Researcher: The target is a BON domain-containing protein from Hyphomicrobium: MPLPMVRRWAIYRVNGEVFVQVGAQPSQGLAATEALRMASASGATHHIVEQIISRRAAIEQYARLQAMHL

The starting nanobody is: QVQLVESGGGLVQPGGSLRLSCAASGFSSSSYTVAWFRQAPGKEREGVSWLFGSPISFTYVDSVKDRFTISRHNANNTVYLQMNMLKPEDTAIYYCAALHFNIRHEQTFRFSYWGQGTQVTVSS

Computed backbone of the complex, before any changes:
């Protein structure tokens, strides 16, 4: 059976000419709120992007994002 | 083939205005993030303004906030940068750049398409 796809809203930080994902949220509103908080705290520009990805990819993404906090 | 062509640069006195154009071909600019960068002599290229397409939003580096306005005109597939109250420190080559979020779950994206640049000189 194919795994169901999930919808998320990724948060990307602008780092020079590169965007780096620094978060993800289940809804656009939560992502926009968190992106504003991150921008205020860091002084860097942030952008949110809708993602439709497999459940496996979402789990891997979550693990990567948690590791970045360390 | 994706191409971006800047125009509208020139020599202007402090306090003056210019409007830069970024004409896009080979894609619809509404499906891309478009940004303006600038590079002054001896300095690294820096981002100036970003136009994000989904959801639509605009942002600016602090040094140009309230003076510069980015906009998109879909009918002619062109992104503009209106620059008002220009200062000598705005002197630079201005580039437009485009990025398509080919969206799965990539951790990083890089601006893939760049124009040739247009010179802006603010001098009395």
């Amino acid at each position: 059976m194919p795994l169901p796809m999930v919808r998320r809203w990724a948060i990307y930080r602008v780092n020079g000419e590169v965007f780096v994902q620094v978060g993800a949220q289940p809804s656009q509103g939560l992502a926009a709120t968190e992106a504003l908080r991150m921008a205020s705290a860091s002084g860097a520009t942030h952008h949110i992007v809708e993602q439709i990805i497999s459940r496996r990819a979402a789990i891997e993404q979550y693990a990567r994002l948690q590791a970045m906090h360390l | 083939q994706v191409q971006l062509v800047e125009s509208g640069g020139g020599l202007v006195q402090p306090g003056g205005s210019l409007r830069l154009s970024c004409a896009a071909s080979g894609f619809s600019s509404s499906s891309y993030t478009v940004a303006w960068f600038r590079q002054a002599p001896g300095k690294e290229r820096e981002g100036v303004s970003w136009l994000f397409g989904s959801p639509i939003s605009f942002t600016y580096v602090d040094s140009v906030k309230d003076r510069f306005t980015i906009s998109r005109h879909n009918a002619n597939n062109t992104v503009y940068l209106q620059m008002n109250m220009l200062k000598p420190e705005d002197t630079a080559i201005y580039y437009c750049a485009a990025l398509h979020f080919n969206i799965r779950h990539e951790q990083t994206f890089r601006f893939s398409y760049w124009g040739q640049g247009t010179q802006v000189t603010v001098s009395s």

Modeller: All structures and binding outcomes here are computed, not measured.

Researcher: Numbering sequentially along each chain, what does the binder change F101L+F111N do?

Modeller: It is predicted to impair binding severely. In the starting CDR3, F101 rests against target F19 and V49, while F111 lies against target E17 and F19 and forms a backbone hydrogen bond with E17. The variant cannot be placed reliably, but losing two rings around target F19 is a plausible cause.

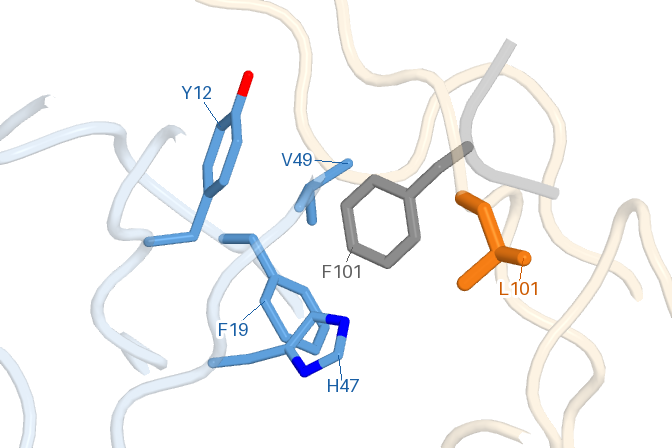
F101L laid onto the earlier pose near target Y12, F19, H47 and V49, with old side chains gray, new ones orange and target residues blue. Each close-up shows one of several predicted models, with close polar atoms joined by dashes; the text counts only contacts that most of the models share.

Researcher: What about F52N+T59H, in CDR2?

Modeller: Binding is predicted to weaken. Binder F52 covers target F19 and H47, and T59 meets target T45. No dependable pose emerges, though a small, polar asparagine would presumably cover that surface poorly. The starting design remains the current lead.

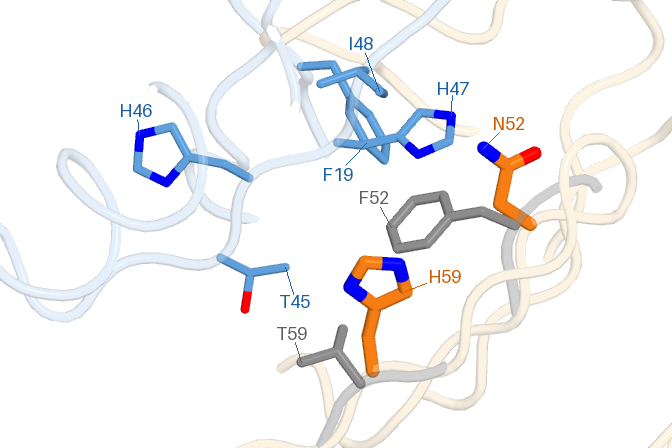
F52N+T59H laid onto the earlier pose near target F19, T45 and H47.

Researcher: And H105D+R110I?

Modeller: That pair is predicted to impair binding greatly. Binder H105 sits against target I53 and A57, and R110 against V18. The new placement is uncertain. Aspartate may suit those nonpolar neighbours badly, but either change could be responsible.

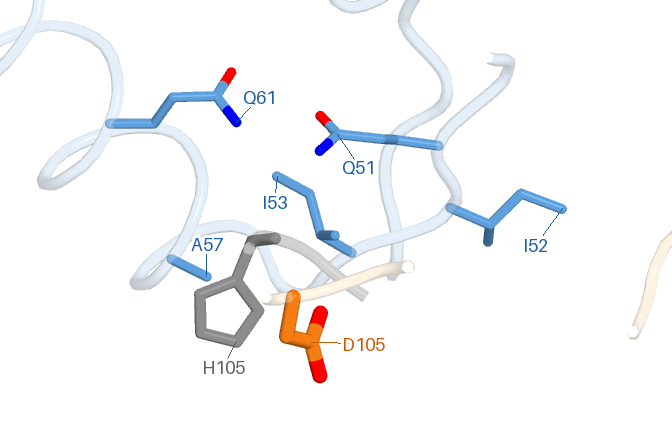
H105D near target Q51, I53 and A57.

Researcher: How does R104N+F109W fare?

Modeller: Predicted binding is essentially unchanged, so the current lead stays. Binder R104 only grazes target Q51, and asparagine finds no stable partner. W109 preserves the phenylalanine's packing on target Y12 and its backbone pairing with F19. It adds a hydrogen bond to Y12, without evident net benefit.

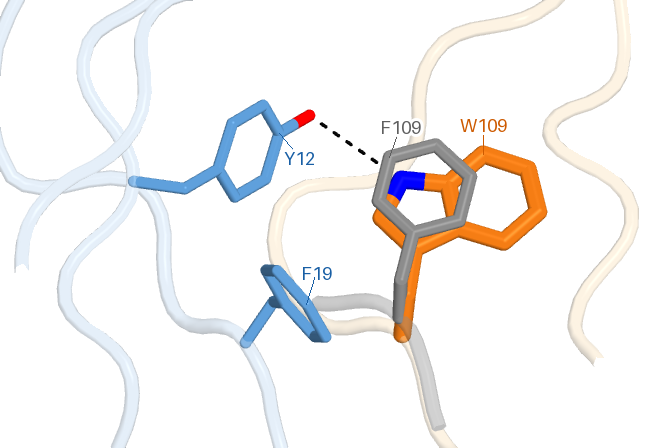
F109W beside target Y12 and F19.

Researcher: What happens with S54D+H105T+T108V?

Modeller: This design is predicted to improve binding and becomes the current lead. Binder T108 only brushes the target's V18–V20 strand, whereas V108 settles against V20. Replacing a hydroxyl with a methyl plausibly suits that nonpolar neighbour. T105 keeps target I53 but loses A57, D54 gives up the serine's faint contacts, and framework F37 gains target G16. No one change can be credited.

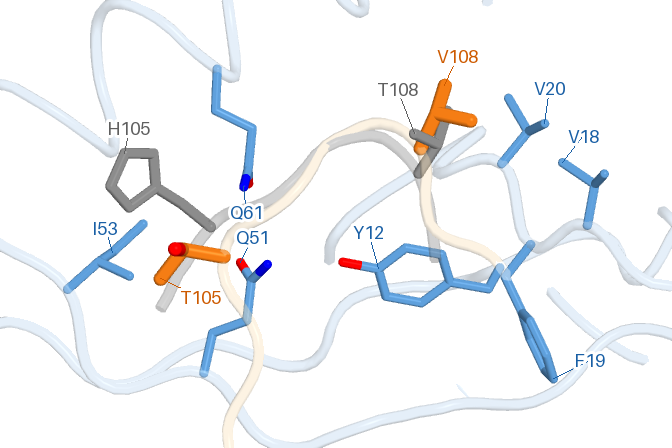
H105T+T108V near target V18, V20 and I53.

Researcher: With those carried forward, what does W50F+Q107Y do?

Modeller: It is predicted to impair binding sharply. Binder W50 leans on target V14, while Q107 pairs through its backbone with target Q21 and hydrogen-bonds to the helix residue R64. With no trustworthy pose, I can only suggest that phenylalanine covers too little, or that tyrosine cannot replace the flexible amide.

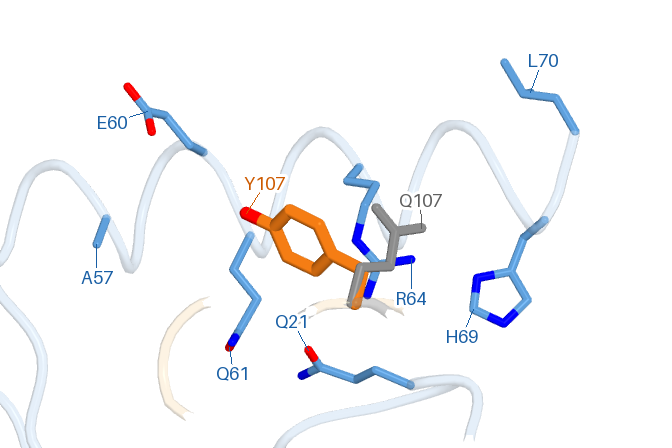
Q107Y near target Q21, Q61 and R64.

Researcher: And F52Y+S57Q+F111S?

Modeller: A large loss of binding is predicted, with no reliable placement. Serine removes the binder ring lying against target E17 and F19, and tyrosine adds a hydroxyl where F52 meets target F19 and H47. Either could be costly. Binder S57 has only a marginal contact, with target H47, to lose.

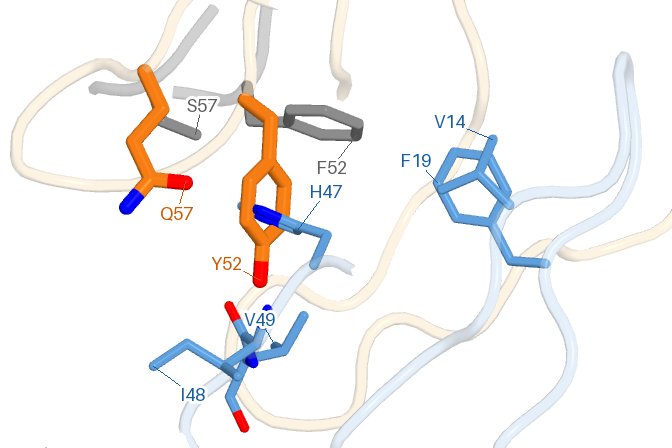
F52Y+S57Q laid onto the earlier pose near target V14, F19 and H47.

Researcher: What about F101W+F109Y?

Modeller: Together they are predicted to improve binding, giving a new current lead. Binder W101 keeps the phenylalanine's contacts with target F19, H47 and V49 and also reaches Y12, so the broader ring may fill this patch better. Y109 retains target Y12 and the backbone bond to F19, though not the packing on F19.

Elsewhere, binder W50 gains target F19 and T45, and R104 bonds to the backbone of target E50. Binder F37 and V108 lose G16 and V20, respectively.

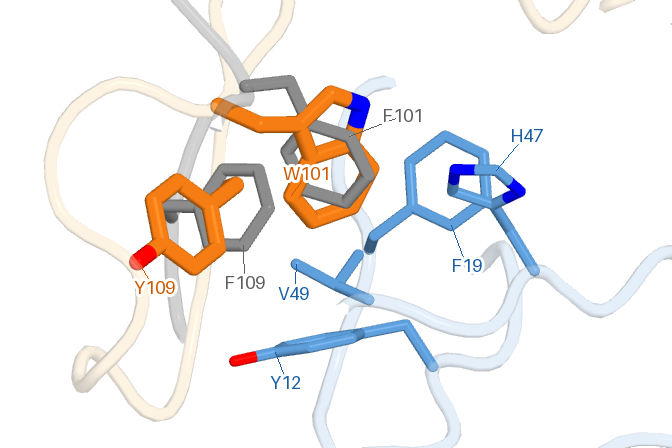
F101W+F109Y among target Y12, F19, H47 and V49.

Researcher: Building on that, how does F52W+Q107L do?

Modeller: It is predicted to impair binding heavily. Binder L107 keeps the backbone pairing with target Q21 and the packing on R64, and adds packing on Q21 and L65. However, W52 lacks the phenylalanine's contact with target T45, and binder W101 loses H47. Two tryptophans may crowd this patch.

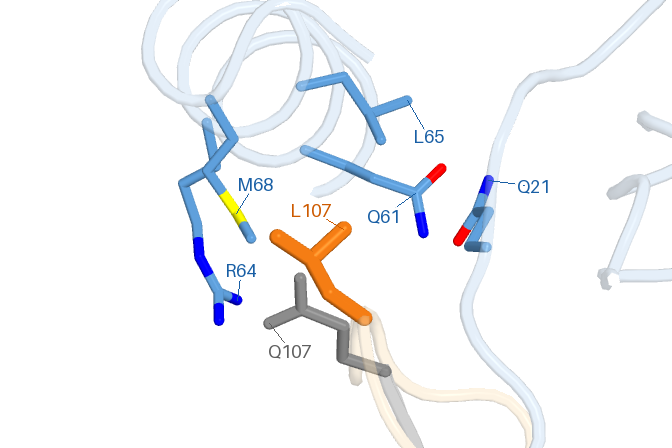
Q107L near target Q21, R64 and L65.

Researcher: And R104E+Q107L?

Modeller: This too is predicted to impair binding. Binder R104 lies along target V49 and hydrogen-bonds with E50 and Q51, whereas glutamate holds no lasting contact, perhaps because it is shorter and shares E50's charge. L107 packs against target Q21, Q61 and R64, while binder W50 loses T45.

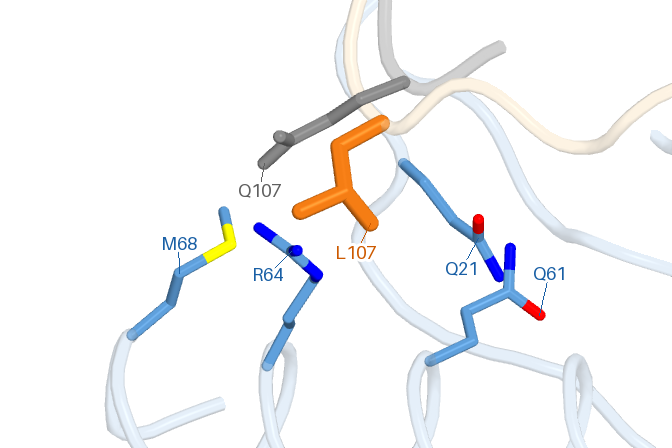
R104E+Q107L, showing position 107 near target Q21, Q61 and R64.

Researcher: What does V34F+I103P do?

Modeller: It is predicted to improve binding, and both changes join the current lead. Neither position, in CDR1 and CDR3 respectively, touches the target consistently before or after. Binder V108 regains target V20, while R104 loses its bond to E50. The contacts do not explain the gain, though proline might stiffen the loop or phenylalanine improve internal packing.

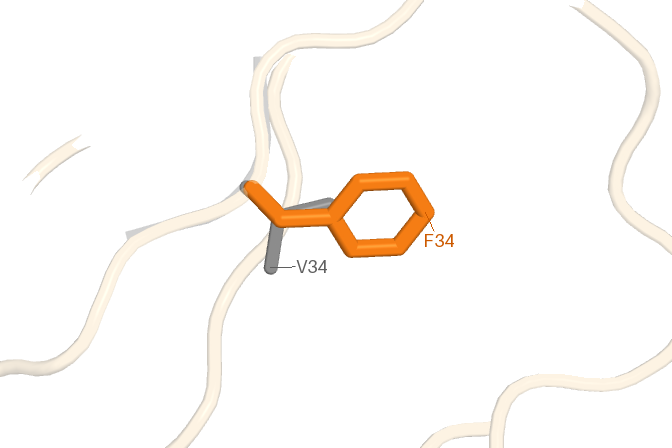
V34F, with no target residue close enough to be drawn.

Researcher: From there, what about F52W+R104E+Q107L?

Modeller: Binding is predicted to suffer. The binder shifts, with W52 trading target T45 for Y12 and V49, and E104 leaving V49 and Q51 for I53 and hydrogen bonds to target S54. L107 adds packing on Q21, Q61 and R64. Binder W50 and T59 both lose target T45, and W50 exchanges F19 for H47. The new contacts apparently fail to replace the old arrangement.

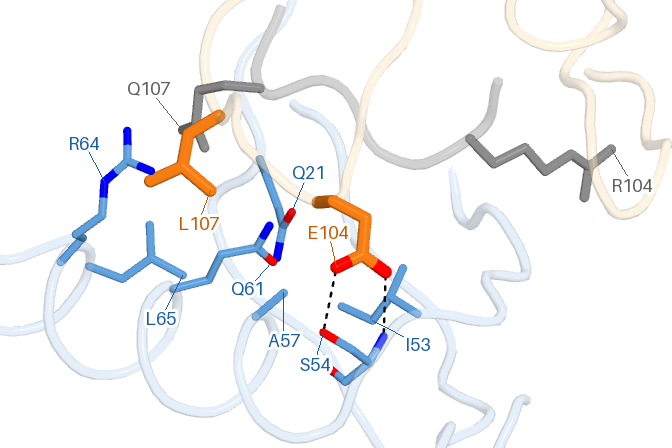
R104E+Q107L near target Q21, I53, S54 and R64.

Researcher: And F52P+R104F+F111V?

Modeller: These are predicted to impair binding drastically, and the complex has no dependable pose. Two binder rings that touch target F19 disappear, along with the arginine beside V49. Proline could also distort CDR2, but the effects cannot be separated.

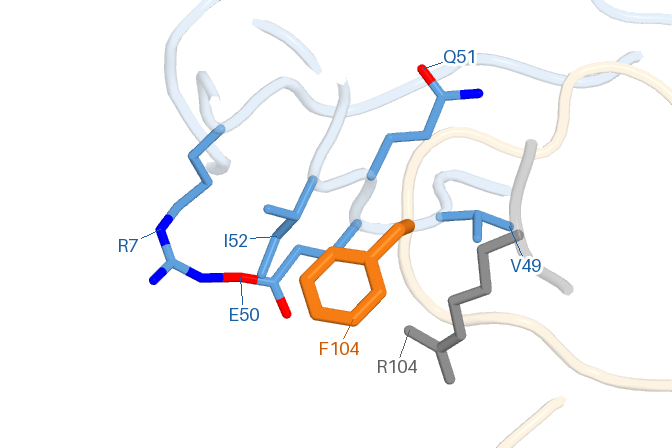
R104F laid onto the earlier pose near target V49, E50 and Q51.

Researcher: How does F52W+Q107L fare on the current lead?

Modeller: Again it is predicted to impair binding greatly. W52 swaps target T45 for V14, binder W101 loses H47, and V108 lets go of V18 and V20. L107 spreads across target Q21, Q61, R64 and L65, and binder T105 gains I53 and Q61. Contacts toward the helix seemingly cannot compensate for those lost on the strands.

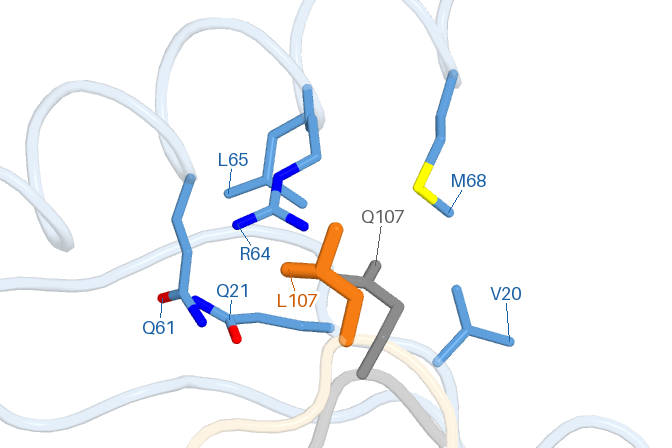
Q107L near target Q21, Q61, R64 and L65.

Researcher: What about F52W+R104E?

Modeller: The predicted loss of binding is large. The pose moves, with W52 leaving target T45 and reaching Y12 and V49, and E104 bonding to S54. Binder W50 loses V14, F19 and T45 while gaining H47, which suggests a poorer seat for CDR2. The contacts do not show why the predicted loss is milder with Q107L included.

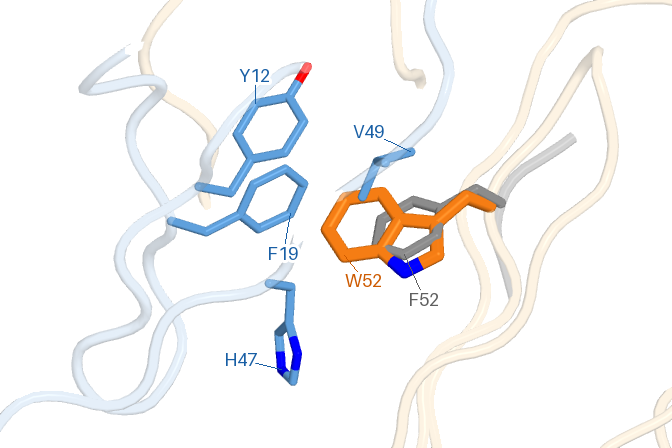
F52W near target Y12, F19, H47 and V49, with the old binder laid onto the new pose.

Researcher: And F52W+F58M?

Modeller: It is predicted to impair binding substantially. Neither residue at binder position 58 engages the target steadily. W52 and T59 lose target T45, and W101 again loses H47, although binder R104 gains E50 and T105 gains I53. F52W never appears alone, but the recurring losses suggest tryptophan is too bulky here.

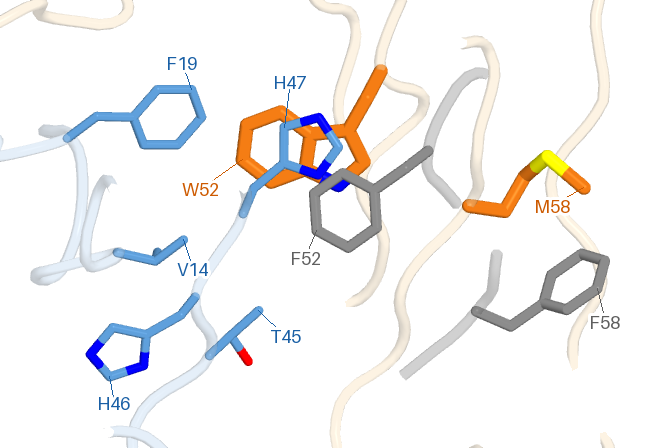
F52W+F58M near target F19, T45 and H47.

Researcher: What happens with W50T+R104K?

Modeller: Predicted binding falls steeply. Binder W50 spans target V14, F19 and T45, and the much smaller threonine holds none of them. K104 keeps the backbone bond to target Q51 but loses V49, and binder V108 loses V18. Preserving the positive charge is not enough in this pair, and the missing indole probably matters.

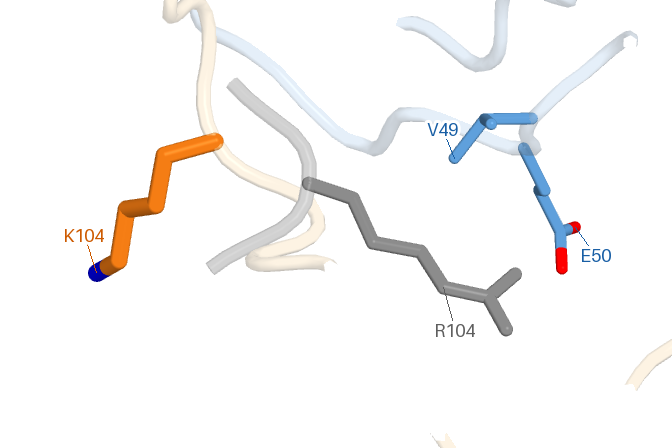
R104K near target V49 and E50.

Researcher: And F52W+R110S+F111L?

Modeller: This is predicted to impair binding severely, with no reliable pose. Serine shortens the binder side chain resting on target V18, and leucine replaces the ring against E17 and F19. Both could weaken the grip on that stretch, though F52W may account for the loss too.

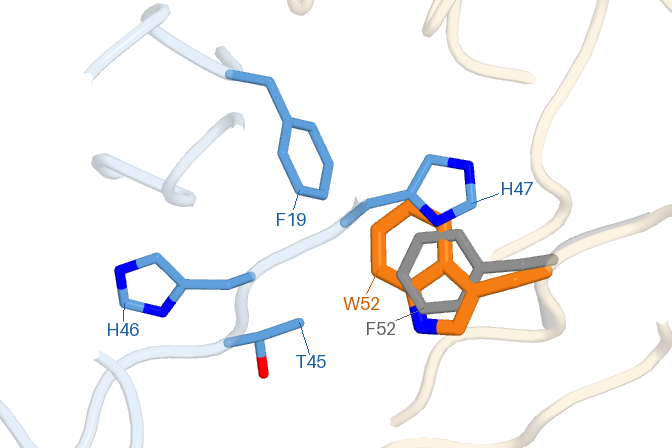
F52W laid onto the earlier pose near target F19, T45 and H47.

Researcher: Which design is best overall?

Modeller: The one carrying V34F+S54D+F101W+I103P+H105T+T108V+F109Y. It is predicted to bind far better than the start, with a confidently modelled interface.

Its sequence is: QVQLVESGGGLVQPGGSLRLSCAASGFSSSSYTFAWFRQAPGKEREGVSWLFGDPISFTYVDSVKDRFTISRHNANNTVYLQMNMLKPEDTAIYYCAALHWNPRTEQVYRFSYWGQGTQVTVSS

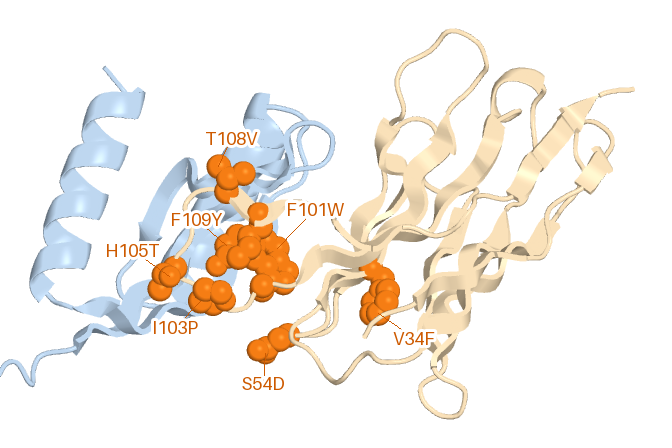
The final complex, with the target pale blue, the binder pale orange and side chains that differ from the start as orange spheres.

Researcher: What does this target want from a binder?

Modeller: The predictions favor an aromatic cluster around target F19, with binder W50, F52, W101 and F111, supported by L99. They also favor a CDR3 that pairs like a strand, with the backbones of binder 107, 109 and 111 meeting target Q21, F19 and E17. Along it, position 108 suits a small nonpolar residue against V18 and V20, and 109 an aromatic against Y12. The best design keeps glutamine at 107, long arginines at 104 and 110, and T59 against target T45. Its framework F37 and W114 flank target E17, which forms a salt bridge with binder R45. F34 and P103 may help indirectly.

The predictions disfavor shrinking the rings at binder 50, 101 or 111, replacing F52 even with a larger ring, placing glutamate at 104, or trading contacts on the target's strands for ones on its helix. Because the changes come in groups, these preferences for individual positions remain inferences.